The binder covered a largely hydrophobic surface of a DUF4252 domain-containing protein from Ekhidna sp., where strands rich in valine and leucine met helices bearing phenylalanine and methionine. All structures, and all gains or losses in binding, were computed rather than measured.

Target sequence: MKKFVLTVMILSITSLAFSQQVVSKYMDKYESDETFTKVSVSSKMFSLFSEMEGSEEDEKLFYDITSKLKGMKVIASEKVSSPKEMYDGAVSDVEKAGFEELMTVKDAEENVKISIREKGGIIEELILVAGGKEKFAMVSIYGEIDLKQISKLASLMRVNQLKYLENIDKAID

Starting binder, a 72-residue minibinder: MKKKKKKDDDDDDEIKKPVNKFLDVAFSVVKAKKDIASSSKSSSDDFYFFQNLVRSLIINIFDLIAIYLESN

Computed backbone of the complex, before any changes:
């Protein structure tokens, strides 16, 4: 009887977790573990970005992209004893949540995967999972995501790299 | 069409550099969050600095995505 009650409780927890974001499940799992740091960014912080933006084309596009986001969540640690095992488990959890792989990078030191989930032809969430050495990171960006706008922004930013470097130099003077 | 460069590490640099940059920025956000949480005082400069790190993290994630999409 104790095993049946425990099984029912575990099933109830997993049923609730299926309605949550994967990143939120990880934040809850490691809530009391001080080696993990959790960051949540709401749409309100994204609206504050507009007060930091100038009138340059790339700055306006960055705001256009981020204004369609509902938030971003990060969980990360630099003290993970089995980072590949944690990475593999996180990737499995992301796949079970209905995400499709966008990219994977693997070498001797790092494993990185970016996955996306669509609803109605719109990308609603993007998850990046990274594991290597003693490090693990999971980043979720969610809302309404447009990969074409992201590509356009990256192109604009490559043209403006000297401007950004010059502004950083002025800021540290 | 076979437009392959000789092995001069351009392919490795093209994806490894942005991955390393992303990791550096992600853990800078983590460190900044810890430093703010452990401080008994907060200031608008600390919040502004943290906002800039978050902005940089998003930009570096977007750069990873764009580089990959351009290669594939």
């Amino acid at each position: 009887m104790k095993k049946f009650v425990l099984t029912v409780m575990i099933l109830s927890i997993t049923s609730l977790a299926f309605s949550q974001q994967v990143v939120s499940k990880y934040m809850d799992k490691y809530e009391s573990d001080e080696t993990f740091t959790k960051v949540s960014v709401s749409s309100k912080m994204f609206s504050l970005f507009s007060e930091m933006e100038g009138s340059e084309e790339d700055e306006k596009l960055f705001y256009d992209i981020t204004s369609k986001l509902k938030g971003m969540k990060v969980i990360a640690s630099e003290k993970v004893s089995s980072p590949k095992e944690m990475y593999d488990g996180a990737v499995s959890d992301v796949e079970k949540a209905g995400f499709e792989e966008l990219m994977t990078v693997k070498d001797a030191e790092e494993n990185v995967k970016i996955s996306i989930r669509e609803k109605g032809g719109i990308i609603e969430e993007l998850i990046l999972v990274a594991g290597g050495k003693e490090k693990f990171a999971m980043v979720s960006i969610y809302g309404e995501i447009d990969l074409k706008q992201i590509s356009k922004l990256a192109s604009l930013m490559r043209v403006n790299q000297l401007k950004y470097l010059e502004n950083i130099d002025k800021a540290i003077d | 069409m076979k437009k392959k460069k000789k092995k001069d590490d351009d392919d490795d640099d093209e994806i490894k550099k942005p991955v390393n940059k992303f990791l550096d920025v992600a853990f800078s956000v983590v460190k900044a969050k810890k430093d703010i949480a452990s401080s008994s005082k907060s200031s608008s400069d600390d919040f502004y600095f943290f906002q800039n790190l978050v902005r940089s993290l998003i930009i570096n994630i977007f750069d990873l995505i764009a580089i990959y999409l351009e290669s594939n």

Each step made one replacement in the parent, the best design up to that point.

## Step 1: I65W

I65W, in binder helix 2, was predicted to diminish binding sharply. Binder Ile65 had rested against target Leu102, Leu126 and Ile150, whereas the tryptophan variant could not be placed reliably. The indole was probably too bulky for this aliphatic pocket. Isoleucine was kept.

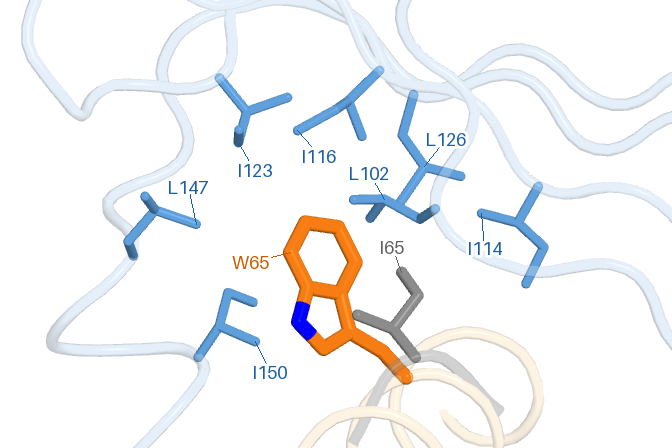
I65W is shown with the old side chain in gray, the new one in orange and target residues, including Leu102, Leu126 and Ile150, in blue. Dashes in these pictures mark polar contacts in a single prediction; the description keeps to bonds found in a majority of the models.

## Step 2: Q51M

The Q51M variant was predicted to bind more tightly and became the parent. In helix 2, binder Gln51 had touched target Met45 and Met52. Methionine retained these and also reached target Leu48 and Phe49. A flexible nonpolar chain plausibly suited this greasy helical patch better than a polar amide.

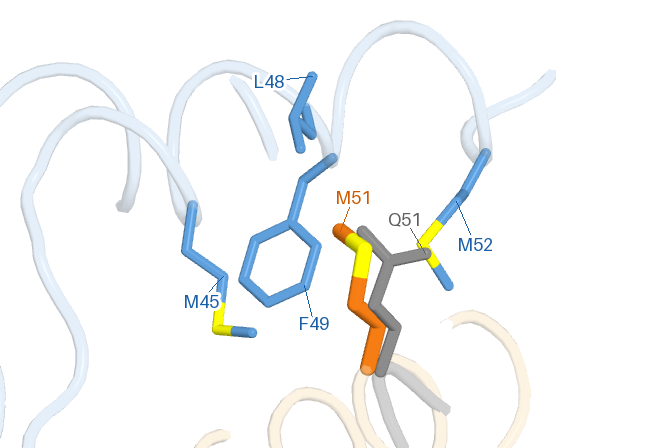
Q51M is shown beside target Met45, Leu48, Phe49 and Met52.

## Step 3: F62H

F62H, in helix 2, was expected to hurt severely and was dropped. Binder Phe62 had nestled among target Ile65, Ile150 and Leu153; with histidine, no dependable arrangement of the complex emerged. The smaller, more polar ring was probably a poor match for these hydrocarbon neighbours.

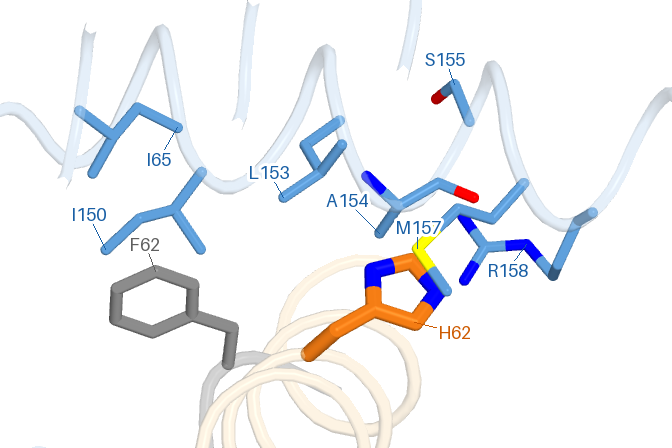
The F62H variant is laid onto the parent's pose, near target Ile65, Ile150 and Leu153.

## Step 4: I58L

Predicted binding was essentially unchanged by I58L in helix 2. Leucine preserved isoleucine's contacts with target Phe46, Phe49 and Phe62 but exchanged target Met72 for Ile141. Nearby, binder Phe62 gained target Phe62, while binder Ile61 lost target Val139. The aromatic cluster apparently accepted either branching pattern, and the parent stood.

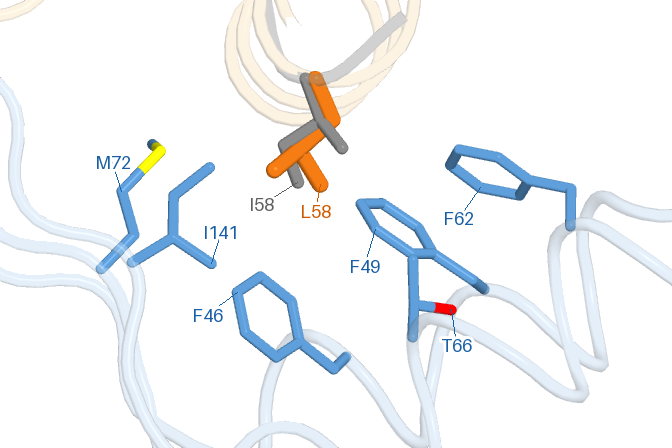
I58L is shown among target Phe46, Phe49, Phe62, Met72 and Ile141.

## Step 5: F62Y

With F62Y, the design was predicted to bind more weakly, so phenylalanine stayed. Tyrosine still met target Ile65, Ile150 and Leu153, and added target Phe62 and a hydrogen bond to target Thr66. Contacts elsewhere were both gained and lost. Burying the hydroxyl may have cost more than the bond returned, consistent with the poor showing of polar histidine here.

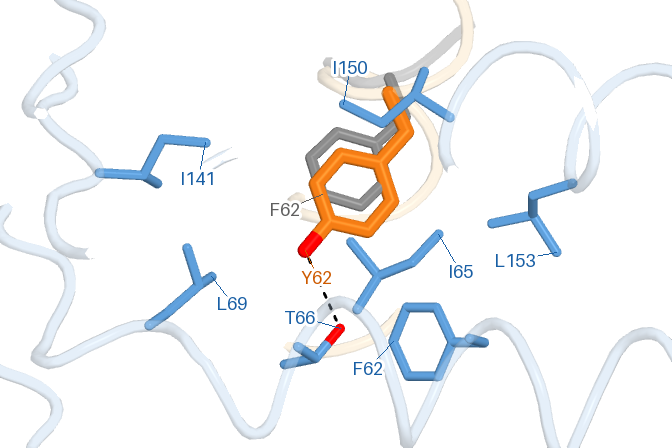
F62Y is shown with target Phe62, Ile65, Thr66, Ile150 and Leu153.

## Step 6: V30R

V30R, in helix 1, was predicted to diminish binding greatly and was discarded. Binder Val30 had lain against target Thr37. Arginine kept that contact and hydrogen-bonded to the backbone of target Thr35, but binder Lys33 lost target Val39. A long, charged side chain may have fitted poorly where compact valine let the helix sit close to the strand.

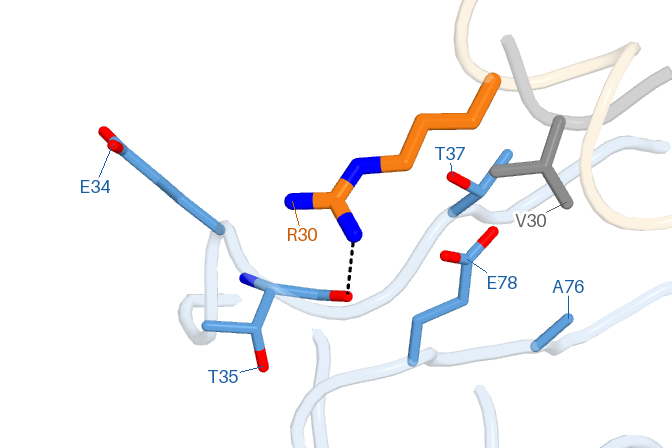
V30R is shown near target Glu34, Thr35 and Thr37.

## Step 7: I58V

I58V was expected neither to help nor to hurt, and isoleucine was retained. Binder Ile58 had reached target Phe46, Phe49, Phe62 and Met72; the shorter valine reached only Phe62. New contacts from binder Arg55 to target Met52 and from binder Phe62 to target Phe62 may have compensated. As with leucine, exact aliphatic shape seemed to matter little.

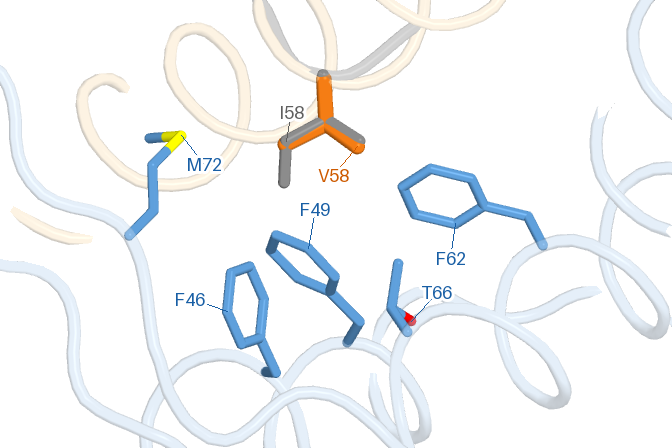
I58V is shown with target Phe46, Phe49, Phe62 and Met72.

## Step 8: F22E

The F22E variant was predicted to bind far more weakly and was set aside. In helix 1, binder Phe22 had covered target Leu128 and Val139, of which glutamate kept only Leu128. Binder Ile15 and Ile61 also lost target Val105 and Ile141, respectively, although other contacts formed. The likely penalty was a charge removed from water against nonpolar strands.

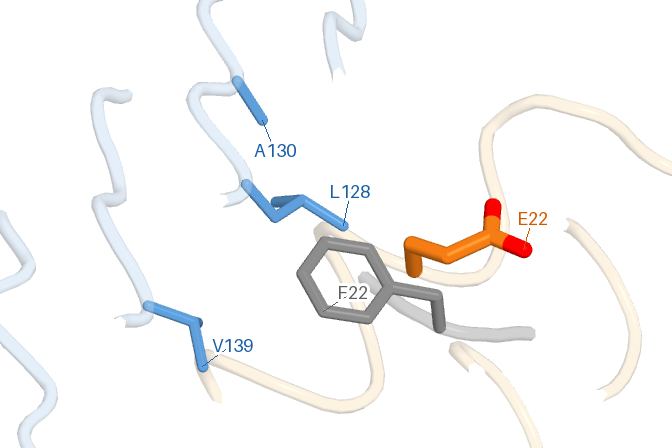
F22E is shown facing target Leu128, Ala130 and Val139.

## Step 9: F47I

F47I, in helix 2, left predicted binding about the same and was not adopted. Binder Phe47 had leaned on target Met45 and Leu48, while isoleucine found no consistent partner. The ring's contacts therefore seemed dispensable.

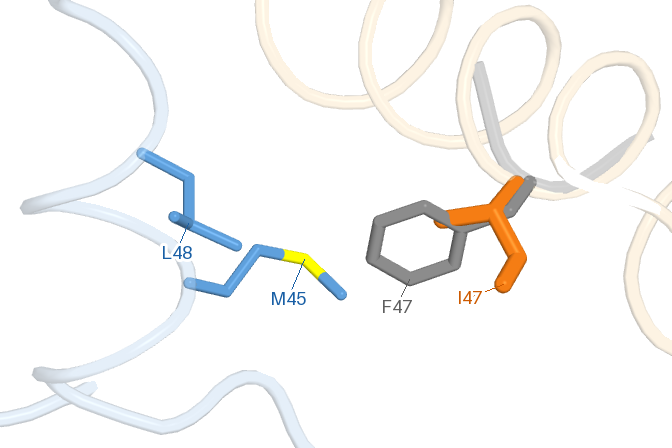
F47I is shown beside target Met45 and Leu48.

## Step 10: F22T

F22T was predicted to boost binding and joined Q51M in the parent. Threonine only grazed target Leu128 and gave up phenylalanine's contact with target Val139. Binder Leu23, Phe50 and Val54 gained target Ala130, Val39 and Met72, respectively, while binder Phe27 lost target Ser77 and binder Tyr68 lost a hydrogen bond to the backbone of target Leu102.

A small, uncharged residue may have let the helices settle without glutamate's burial penalty. However, the Phe50 and Val54 gains had also appeared with glutamate, so they alone did not explain the outcome.

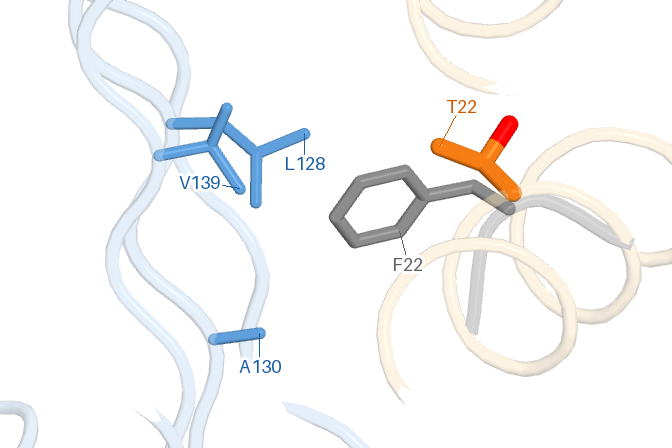
F22T is shown facing target Leu128, Ala130 and Val139.

## Step 11: A66G

No appreciable change in binding was predicted for A66G in helix 2, and alanine stayed. Binder Ala66 had only brushed target Ser151, Ala154 and Arg158, and glycine remained lightly against the latter two. Contacts elsewhere shifted in both directions. The methyl group apparently contributed little.

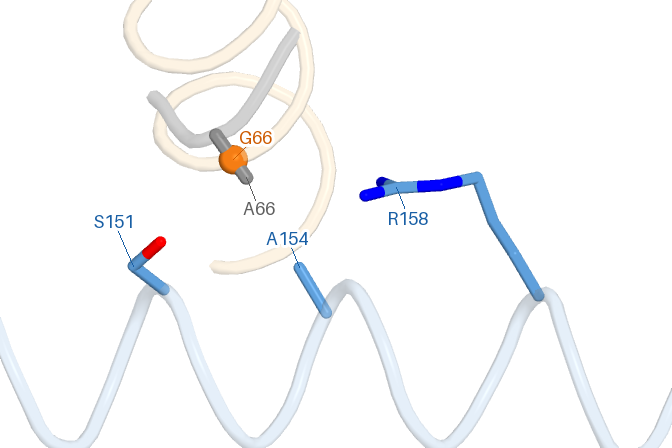
A66G is shown near target Ser151, Ala154 and Arg158.

## Step 12: I15L

The I15L variant was predicted to bind about as tightly as the parent, which was kept. At this helix 1 position, both isomers touched target Val105, suggesting that either supplied enough nonpolar surface.

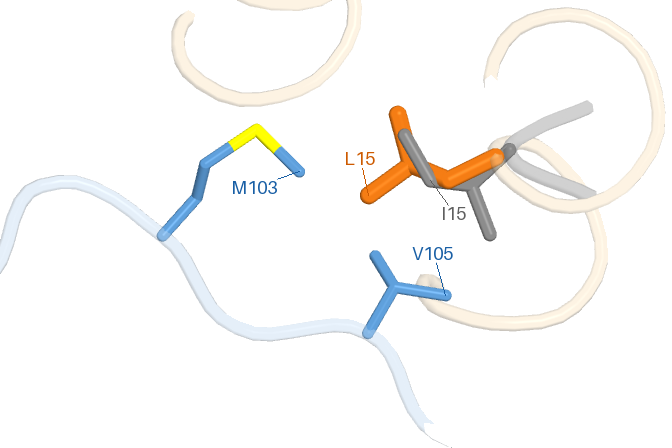
I15L is shown with target Met103 and Val105.

## Step 13: F27Y

F27Y, in helix 1, was expected to make little difference and was not carried forward. Like binder Phe27, tyrosine lay against target Ala76, Glu78, Lys135 and Ala137. It also touched target Phe136 and hydrogen-bonded to its backbone, perhaps merely replacing bonds otherwise made with water.

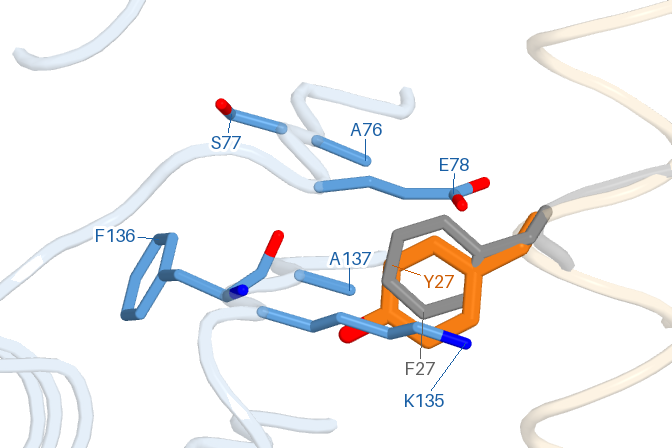
F27Y is shown among target Ala76, Glu78, Lys135, Phe136 and Ala137.

## Step 14: F27V

F27V was expected to hurt, and the parent stood. Valine kept target Glu78 and Lys135 but no longer reached target Ala76 or Ala137. Binder Leu23 picked up nearby contacts, while binder Ile15 lost target Val105. Since tyrosine had been tolerated, a broad ring probably spanned these strands better than a short branched chain.

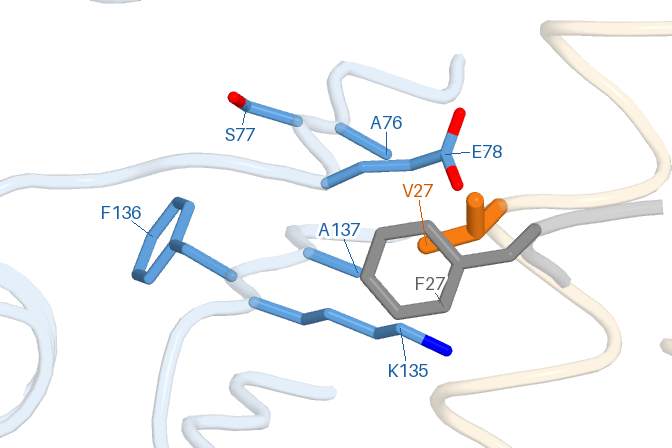
F27V is shown among target Ala76, Glu78, Lys135 and Ala137.

## Step 15: Y68F

Predicted binding held steady with Y68F in helix 2, and tyrosine was retained. Either ring rested on target Leu102 and Met103, so the hydroxyl appeared unnecessary in this parent.

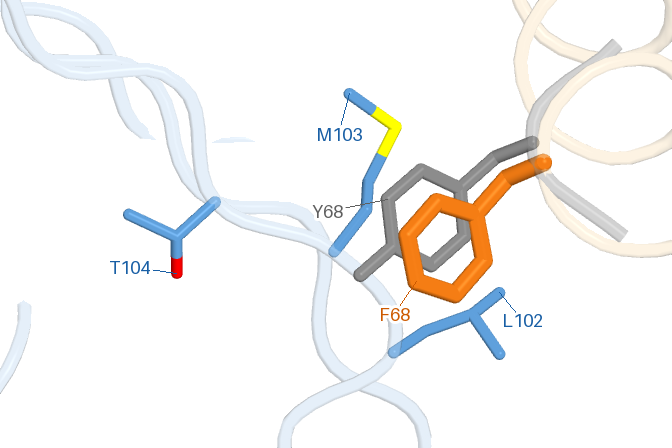
Y68F is shown beside target Leu102, Met103 and Thr104.

## The final design and the target's preferences

The best design carried Q51M/F22T and was predicted to bind more tightly than the starting binder, with a confidently modelled interface.

Final sequence: MKKKKKKDDDDDDEIKKPVNKTLDVAFSVVKAKKDIASSSKSSSDDFYFFMNLVRSLIINIFDLIAIYLESN

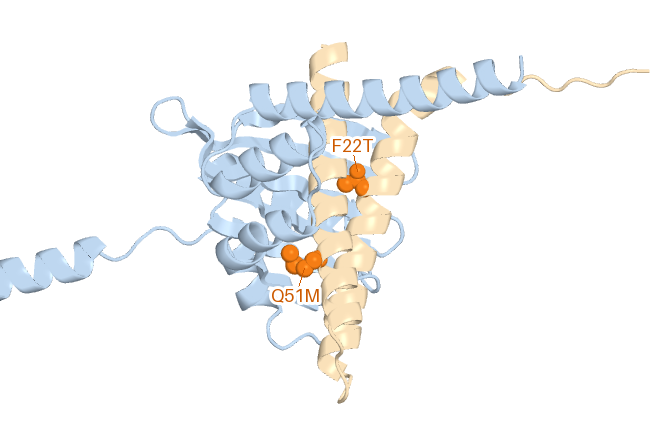
The final complex is shown with the target in pale blue, the binder in pale orange and the Q51M/F22T side chains as orange spheres.

The predictions favored a nonpolar face on binder helix 2. Phe62 and Ile65 of the binder occupied the region around target Ile150, Met51 covered the patch between target Met45 and Met52, and position 58 accepted isoleucine, leucine or valine. Binder Arg55 and Glu70 formed salt bridges with target Glu53 and Arg158, although their value was untested. On helix 1, the predictions favored small, neutral threonine at 22, an aromatic ring at 27 and compact valine at 30. Binder positions 15, 47, 66 and 68 tolerated the replacements tried.

The predictions disfavored charge at binder positions 22 and 30, polar rings at 62, tryptophan's bulk at 65 and a short side chain at 27. None of the replacements that added a hydrogen bond improved predicted binding; matching size and polarity to the local surface appeared to matter more.